Student: What surface of the target does this binder cover?

Tutor: Mostly a set of strands rich in small and hydrophobic side chains, along with neighbouring loops and a few charged residues. The target is methylated-DNA--protein-cysteine methyltransferase from Halobacteriales, and the 70-residue minibinder meets it mainly through two helices.

Student: Here is the target sequence: MEPAGIYARAIDYLDRYVQVGLAGDRIIAVSFPETPANDAATDHPLLDRLEAYFEGEPVSFESETVALTMATDHRDVLETLRSVPYGEGITVEALTRMTPGLDPDAEADVRLVRSALAENPVPLVVPDHRVRDGPSGAPPGVEQKLRSIEGLA

And here is the starting binder: SKEEMYEKAYKLLDFIFRTQGKALTLSVINGEISEISKKVIAAFISVFEKNGFDAETIKKIAEELVFKYN

In silico complex, binder last:
């Protein structure tokens, strides 16, 4: 097992790469650059699963080990979001209600949820595209394509 | 090798800090790493230590990169 690495593969559907940062099996970062990082490796089982996802297979990433290295409040939002399954959409209000300790009637809590979504370092694997009325850590064009794959319009 | 292992950690952390530094809230204030940045660094140390990296070495790398990009 490689101790740490950057992995990338071209995804024709996106006209971009999917790129992941891993420490062991722990996913730290996901991005969709037009050009991959220098010396990014191209062979990893996660990349095979990502390719299958972009080919339309209903791949679940909920069981992947993710290391969320941000503030505890953003982390709780993103951890809660991980339970939203492939092809199901929710609202920012619903996600706020689902997140322990947050109140959807509190404007500050709704703003916190939106901030966590916008600053999500692991889009797709942490499925911010399944939040219909919220921002994403992925570029807008990529977010739209993820929604299209899962039938979320 | 040990050298190869730390080169890979440096490359991964360099990439993350360069591309996600704003989302991680990394900053240097009056020539010192901010308290928020120290908490972020501690989180990365914990992740890498679980993967067999020496904690002090990861700390030095992370601190260097905070200064490099902030």

How are the candidates compared?

Tutor: Each is a substitution in the reference, meaning the best design so far, and is judged against it. The structures and the changes in binding are all computed predictions, with none measured.

Student: What does p.Phe48Trp do in the binder's second helix?

Tutor: Predicted affinity falls sharply. Phe48 rests against the target's Ala23 and Ile28, whereas the tryptophan candidate has no reliably modelled position on the target. The larger ring may not fit this hydrophobic patch.

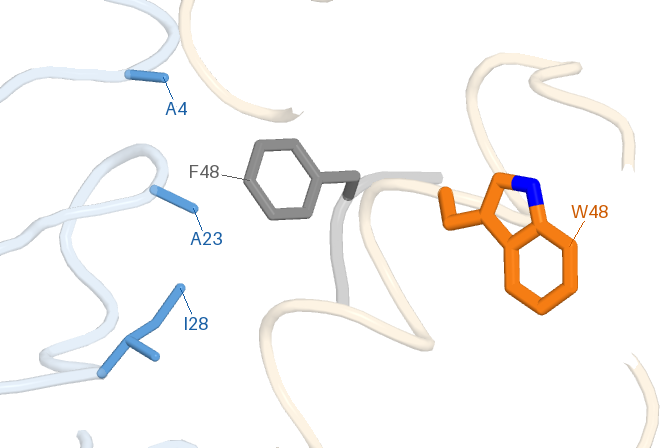
Binder p.Phe48Trp overlaid on the reference pose, with the old side chain gray, the new one orange and target Ala4, Ala23 and Ile28 blue. Throughout, dashed lines are the polar contacts of just the one model drawn; the description keeps to bonds found in a majority of the models.

Student: And a smaller side chain there, p.Phe48Val?

Tutor: It is predicted to destabilize the complex greatly. Again no dependable arrangement emerges, so I can only infer that valine is too short to span target Ala23 and Ile28 as phenylalanine does.

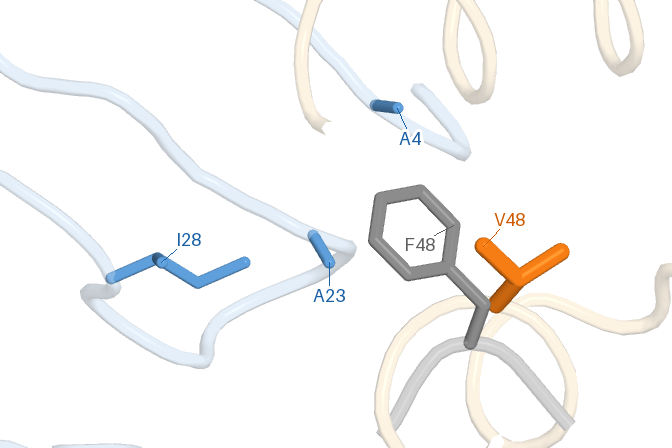
Binder p.Phe48Val overlaid on the reference pose, with target Ala4, Ala23 and Ile28.

Student: What about p.Asn51Glu, further along that helix?

Tutor: Predicted affinity rises, and this becomes the reference. Asn51 touches target Ala23 and hydrogen-bonds to its backbone. Glutamate gives up that bond but lies against Pro3, Ala23 and Gly24 and forms a salt bridge with target Arg26. Its reach or its charge could be helping. Elsewhere, binder Gln20 gains a hydrogen bond to the backbone of target Ile28, while binder Phe48 loses contact with that residue.

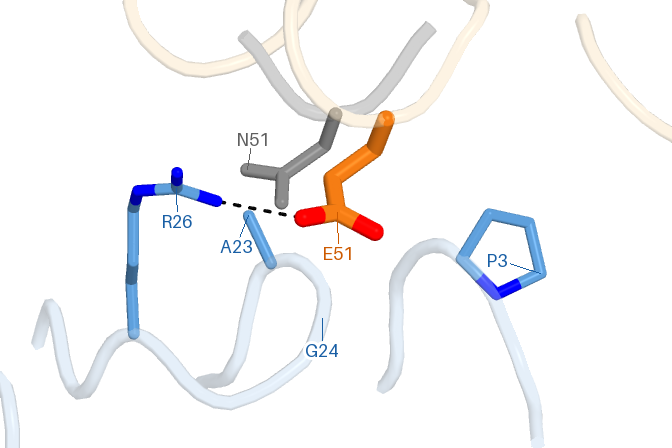
Binder p.Asn51Glu with target Pro3, Ala23, Gly24 and Arg26.

Student: How does p.Phe53Leu fare, in the loop after that helix?

Tutor: Predicted affinity falls steeply. Phe53 covers target Pro3 and Ala4, while leucine makes no lasting contact with the target. Hydrophobic character alone seems insufficient without the ring's reach and flat face.

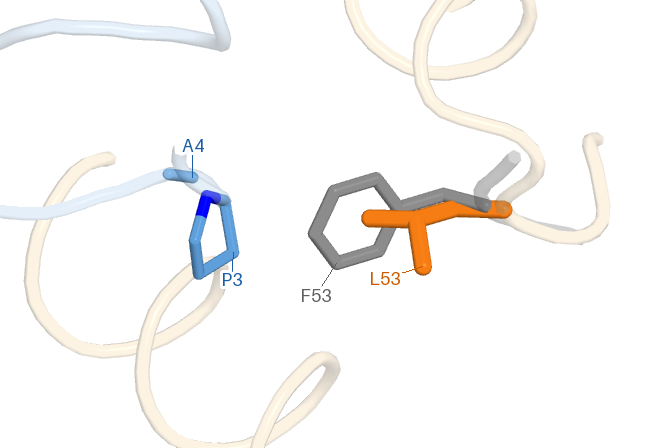
Binder p.Phe53Leu beside target Pro3 and Ala4.

Student: What comes of p.Val40His in the second helix?

Tutor: It is predicted to destabilize the complex severely. Val40 only grazes target Thr69 and Ala71; histidine hydrogen-bonds to the Thr69 backbone and meets Met70. However, binder Lys8 and Glu51 lose target Pro3, and binder Phe53 loses target Ala4. Accommodating the bulkier ring may shift the binder away from the target's N-terminal stretch.

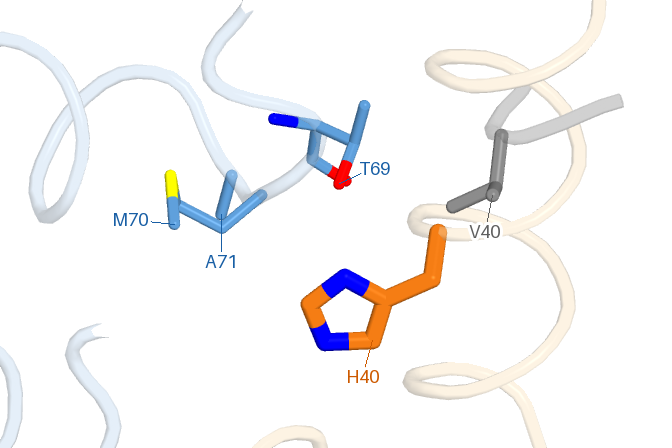
Binder p.Val40His with target Thr69, Met70 and Ala71.

Student: And p.Ala43His, a turn along?

Tutor: Here predicted affinity falls. Histidine keeps alanine's contact with target Thr69 and adds a hydrogen bond to target Arg75, but binder Leu24 loses target Met70 and binder Glu51 loses target Pro3. The new bond apparently fails to repay the disturbed packing.

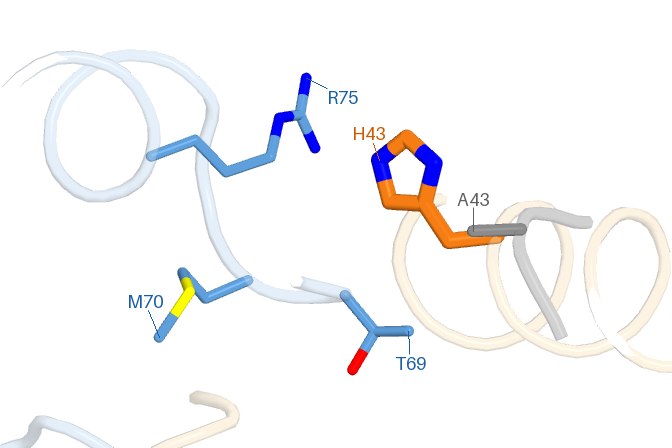
Binder p.Ala43His near target Thr69, Met70 and Arg75.

Student: What happens with p.Lys50Thr, also in the second helix?

Tutor: The substitution is predicted to destabilize the complex. Lys50 lies against target Arg26 despite their shared positive charge, and threonine keeps the contact while adding a hydrogen bond. That looks favorable locally, so the cost may lie elsewhere: binder Glu51 now sits near the similarly negative target Asp25, and binder Leu12 loses target Ala23.

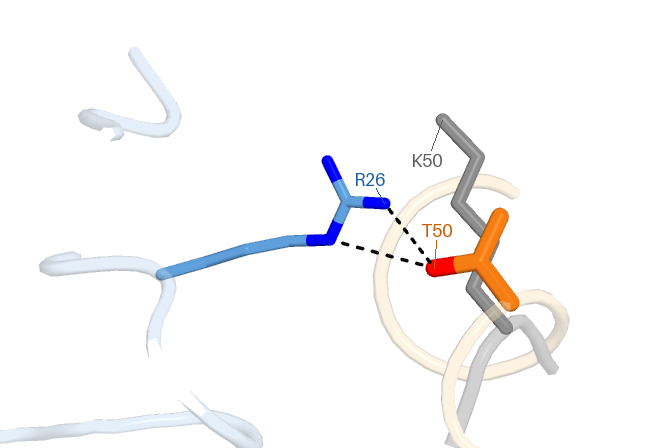
Binder p.Lys50Thr beside target Arg26.

Student: What about p.Thr25Gly, in the loop after the first helix?

Tutor: Predicted affinity rises greatly, making this the reference. Thr25 merely brushes target Thr72, and glycine has no persistent contact, so local contacts don't explain the gain. Glycine's backbone freedom may let the helices settle differently. Binder Phe48 gains target Ala4 and Ile28, while binder Leu12 trades target Ala4 and Ala23 for Ile6.

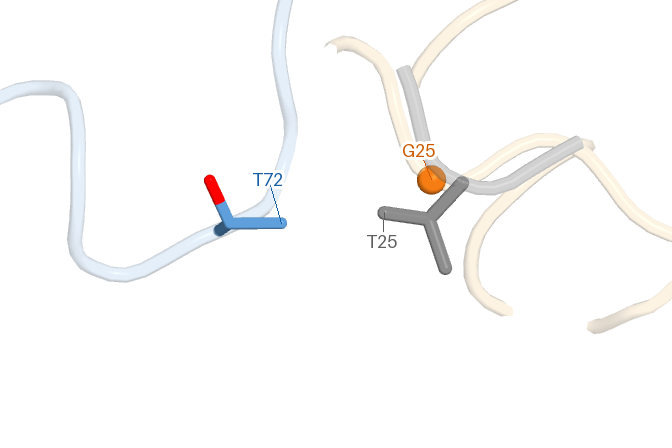
Binder p.Thr25Gly near target Thr72.

Student: On that background, what does p.Phe48Leu do?

Tutor: Predicted affinity falls. Phe48 now spans target Ala4, Ala23 and Ile28, but leucine scarcely reaches Ala23. Taken with tryptophan and valine, this suggests a site matched to phenylalanine's size and shape.

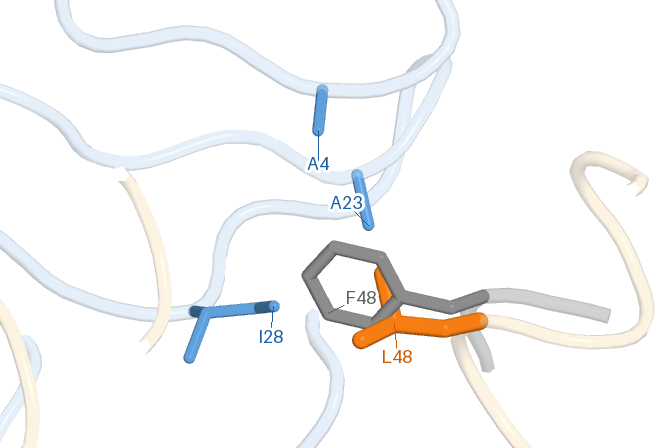
Binder p.Phe48Leu with target Ala4, Ala23 and Ile28.

Student: How about p.Lys22His in the first helix?

Tutor: Predicted affinity is essentially unchanged, and the reference keeps lysine. Lys22 only skims target Glu119, whereas histidine sits against it and forms a hydrogen bond. Such a bond may gain little over the bonds both groups can make with water.

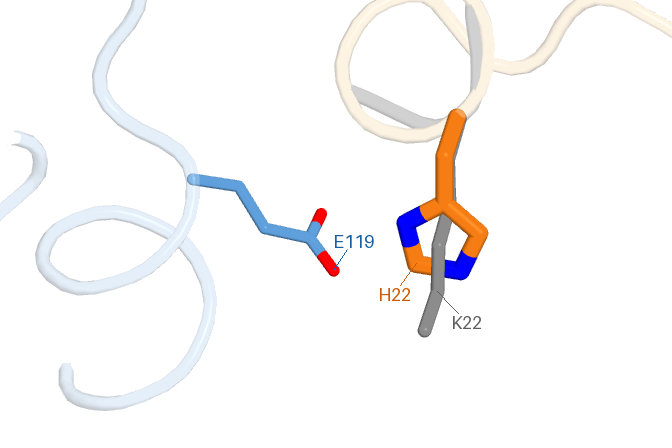
Binder p.Lys22His beside target Glu119.

Student: And p.Ile36Val in the second helix?

Tutor: It is predicted to leave the complex about as stable, and is not carried forward. Ile36 makes only glancing contact with target Ala71, so the shorter valine probably gives up little in losing it.

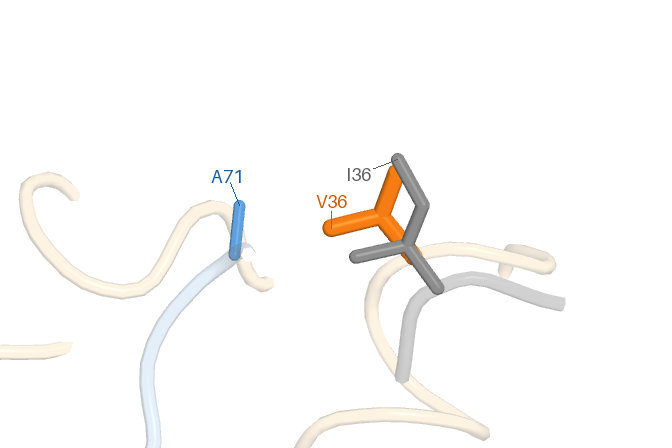
Binder p.Ile36Val near target Ala71.

Student: What does p.Phe44Asn do in the same helix?

Tutor: Predicted affinity holds roughly level, so Phe44 stays. The ring contacts target Ile28 and Thr69, while asparagine retains only Thr69. This ring's contact with Ile28 appears dispensable, so an aromatic residue at the interface need not be an anchor.

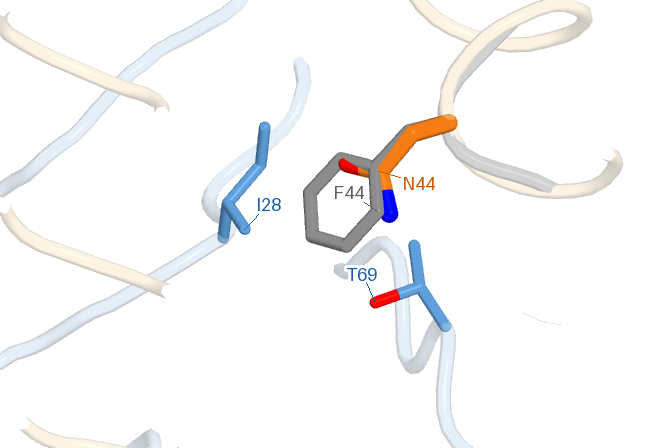
Binder p.Phe44Asn with target Ile28 and Thr69.

Student: What follows from p.Ile16Ala in the first helix?

Tutor: A large fall in predicted affinity. Ile16 nestles against target Ile28, while alanine hardly reaches Ile28 or Ala29, probably leaving a gap in the hydrophobic packing. Binder Leu12 picks up Ile28 but loses target Ile6. Binder Met5 also loses target Pro3, and the salt bridge from binder Lys8 to target Glu2 breaks.

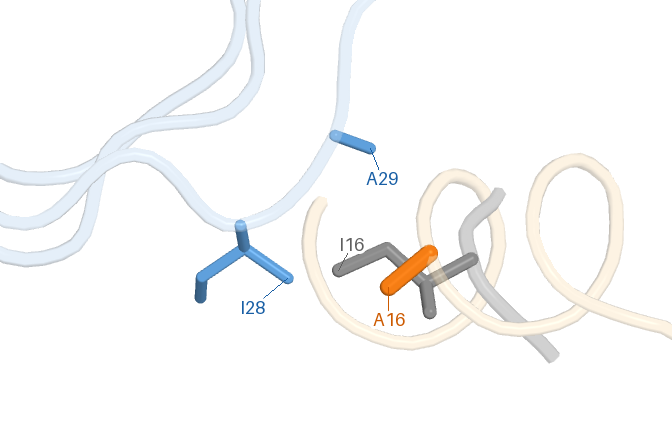
Binder p.Ile16Ala beside target Ile28 and Ala29.

Student: Back in the second helix, how does p.Glu51Val compare?

Tutor: Predicted affinity barely moves, and glutamate remains in the reference. Valine keeps target Pro3 and Ala23 without the Gly24 contact or the Arg26 salt bridge. That suggests glutamate's advantage over asparagine owes more to covering Pro3 alongside Ala23 than to charge.

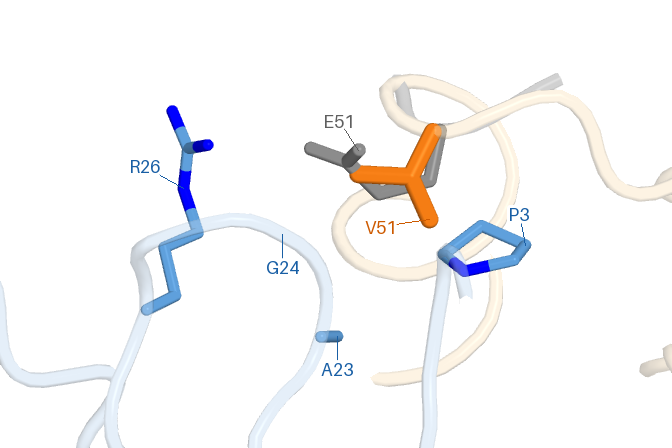
Binder p.Glu51Val with target Pro3, Ala23, Gly24 and Arg26.

Student: And p.Glu51Gly?

Tutor: This is predicted to destabilize the complex strongly. The packing and salt bridge disappear, leaving faint contacts with target Met1, Glu2, Pro3 and Gly24. Since valine manages without the bridge, lost packing is the likelier cause, and glycine may also loosen the helix.

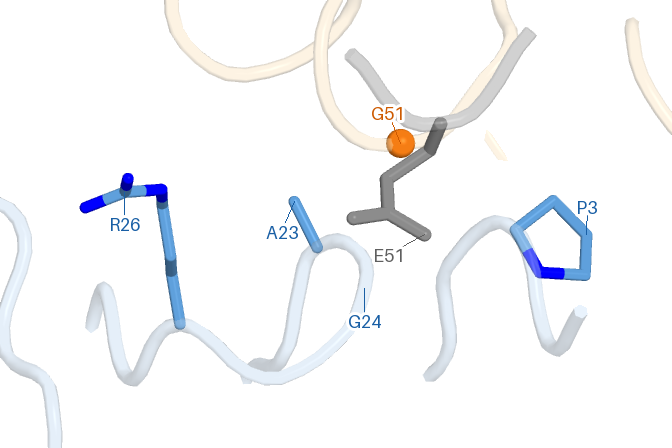
Binder p.Glu51Gly with target Pro3, Ala23, Gly24 and Arg26.

Student: What happens with p.Phe15Trp in the first helix?

Tutor: It is predicted to stabilize the complex and becomes the reference. Phe15 contacts target Ile6; tryptophan keeps that and extends over Gln19, Val20 and Ala29. These strands seem to have room for the broader ring. Binder Leu12 also gains target Gly5, and binder Ile16 gains target Ala29.

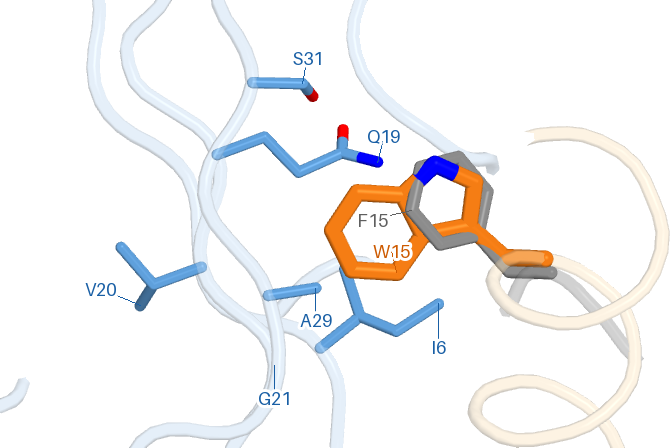
Binder p.Phe15Trp with target Ile6, Gln19, Val20, Gly21, Ala29 and Ser31.

Student: With Trp15 in the binder, what does p.Phe44Asn do?

Tutor: Predicted affinity again stays about the same, and the reference stands. Asparagine keeps target Thr69 and loses Ile28, while binder Lys39 gains contact with target Ala71. The tolerance at this position holds in both backgrounds.

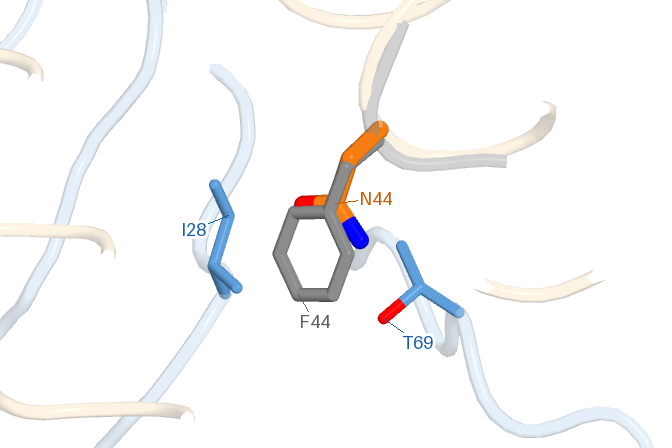
Binder p.Phe44Asn beside target Ile28 and Thr69.

Student: Which design ranks highest overall?

Tutor: The one carrying p.Phe15Trp/p.Thr25Gly/p.Asn51Glu. Its predicted affinity is far above that of the starting binder, and its interface is modelled with confidence.

Its sequence is: SKEEMYEKAYKLLDWIFRTQGKALGLSVINGEISEISKKVIAAFISVFEKEGFDAETIKKIAEELVFKYN

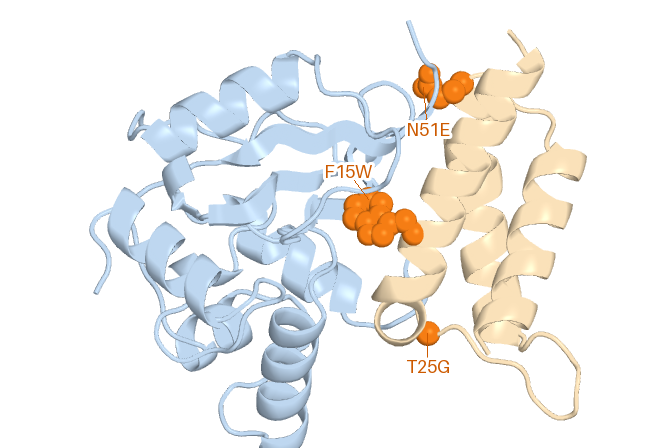
The whole final complex, with the target pale blue, the binder pale orange and the side chains that differ from the start as orange spheres.

Student: So what does this target want from a binder?

Tutor: The predictions favor well-fitted hydrophobic cover of its strands and N-terminal stretch. On the binder's first helix, that means a broad tryptophan at 15 over target Ile6, Gln19, Val20 and Ala29, and isoleucine's bulk at 16 against target Ile28. Further along, they favor phenylalanine at 48 against target Ala4, Ala23 and Ile28, and at 53 over target Pro3 and Ala4. Binder position 51 does best with a side chain that covers target Pro3 and Ala23, as glutamate and valine both do, and loop position 25 with glycine. Binder positions 22, 36 and 44 tolerate the substitutions tried.

The predictions argue against resizing binder Phe48, trimming Ile16 or Phe53, removing the side chain at 51, or placing histidine at 40 or 43 or threonine at 50. An added hydrogen bond is a poor trade in these models when it comes with lost packing elsewhere.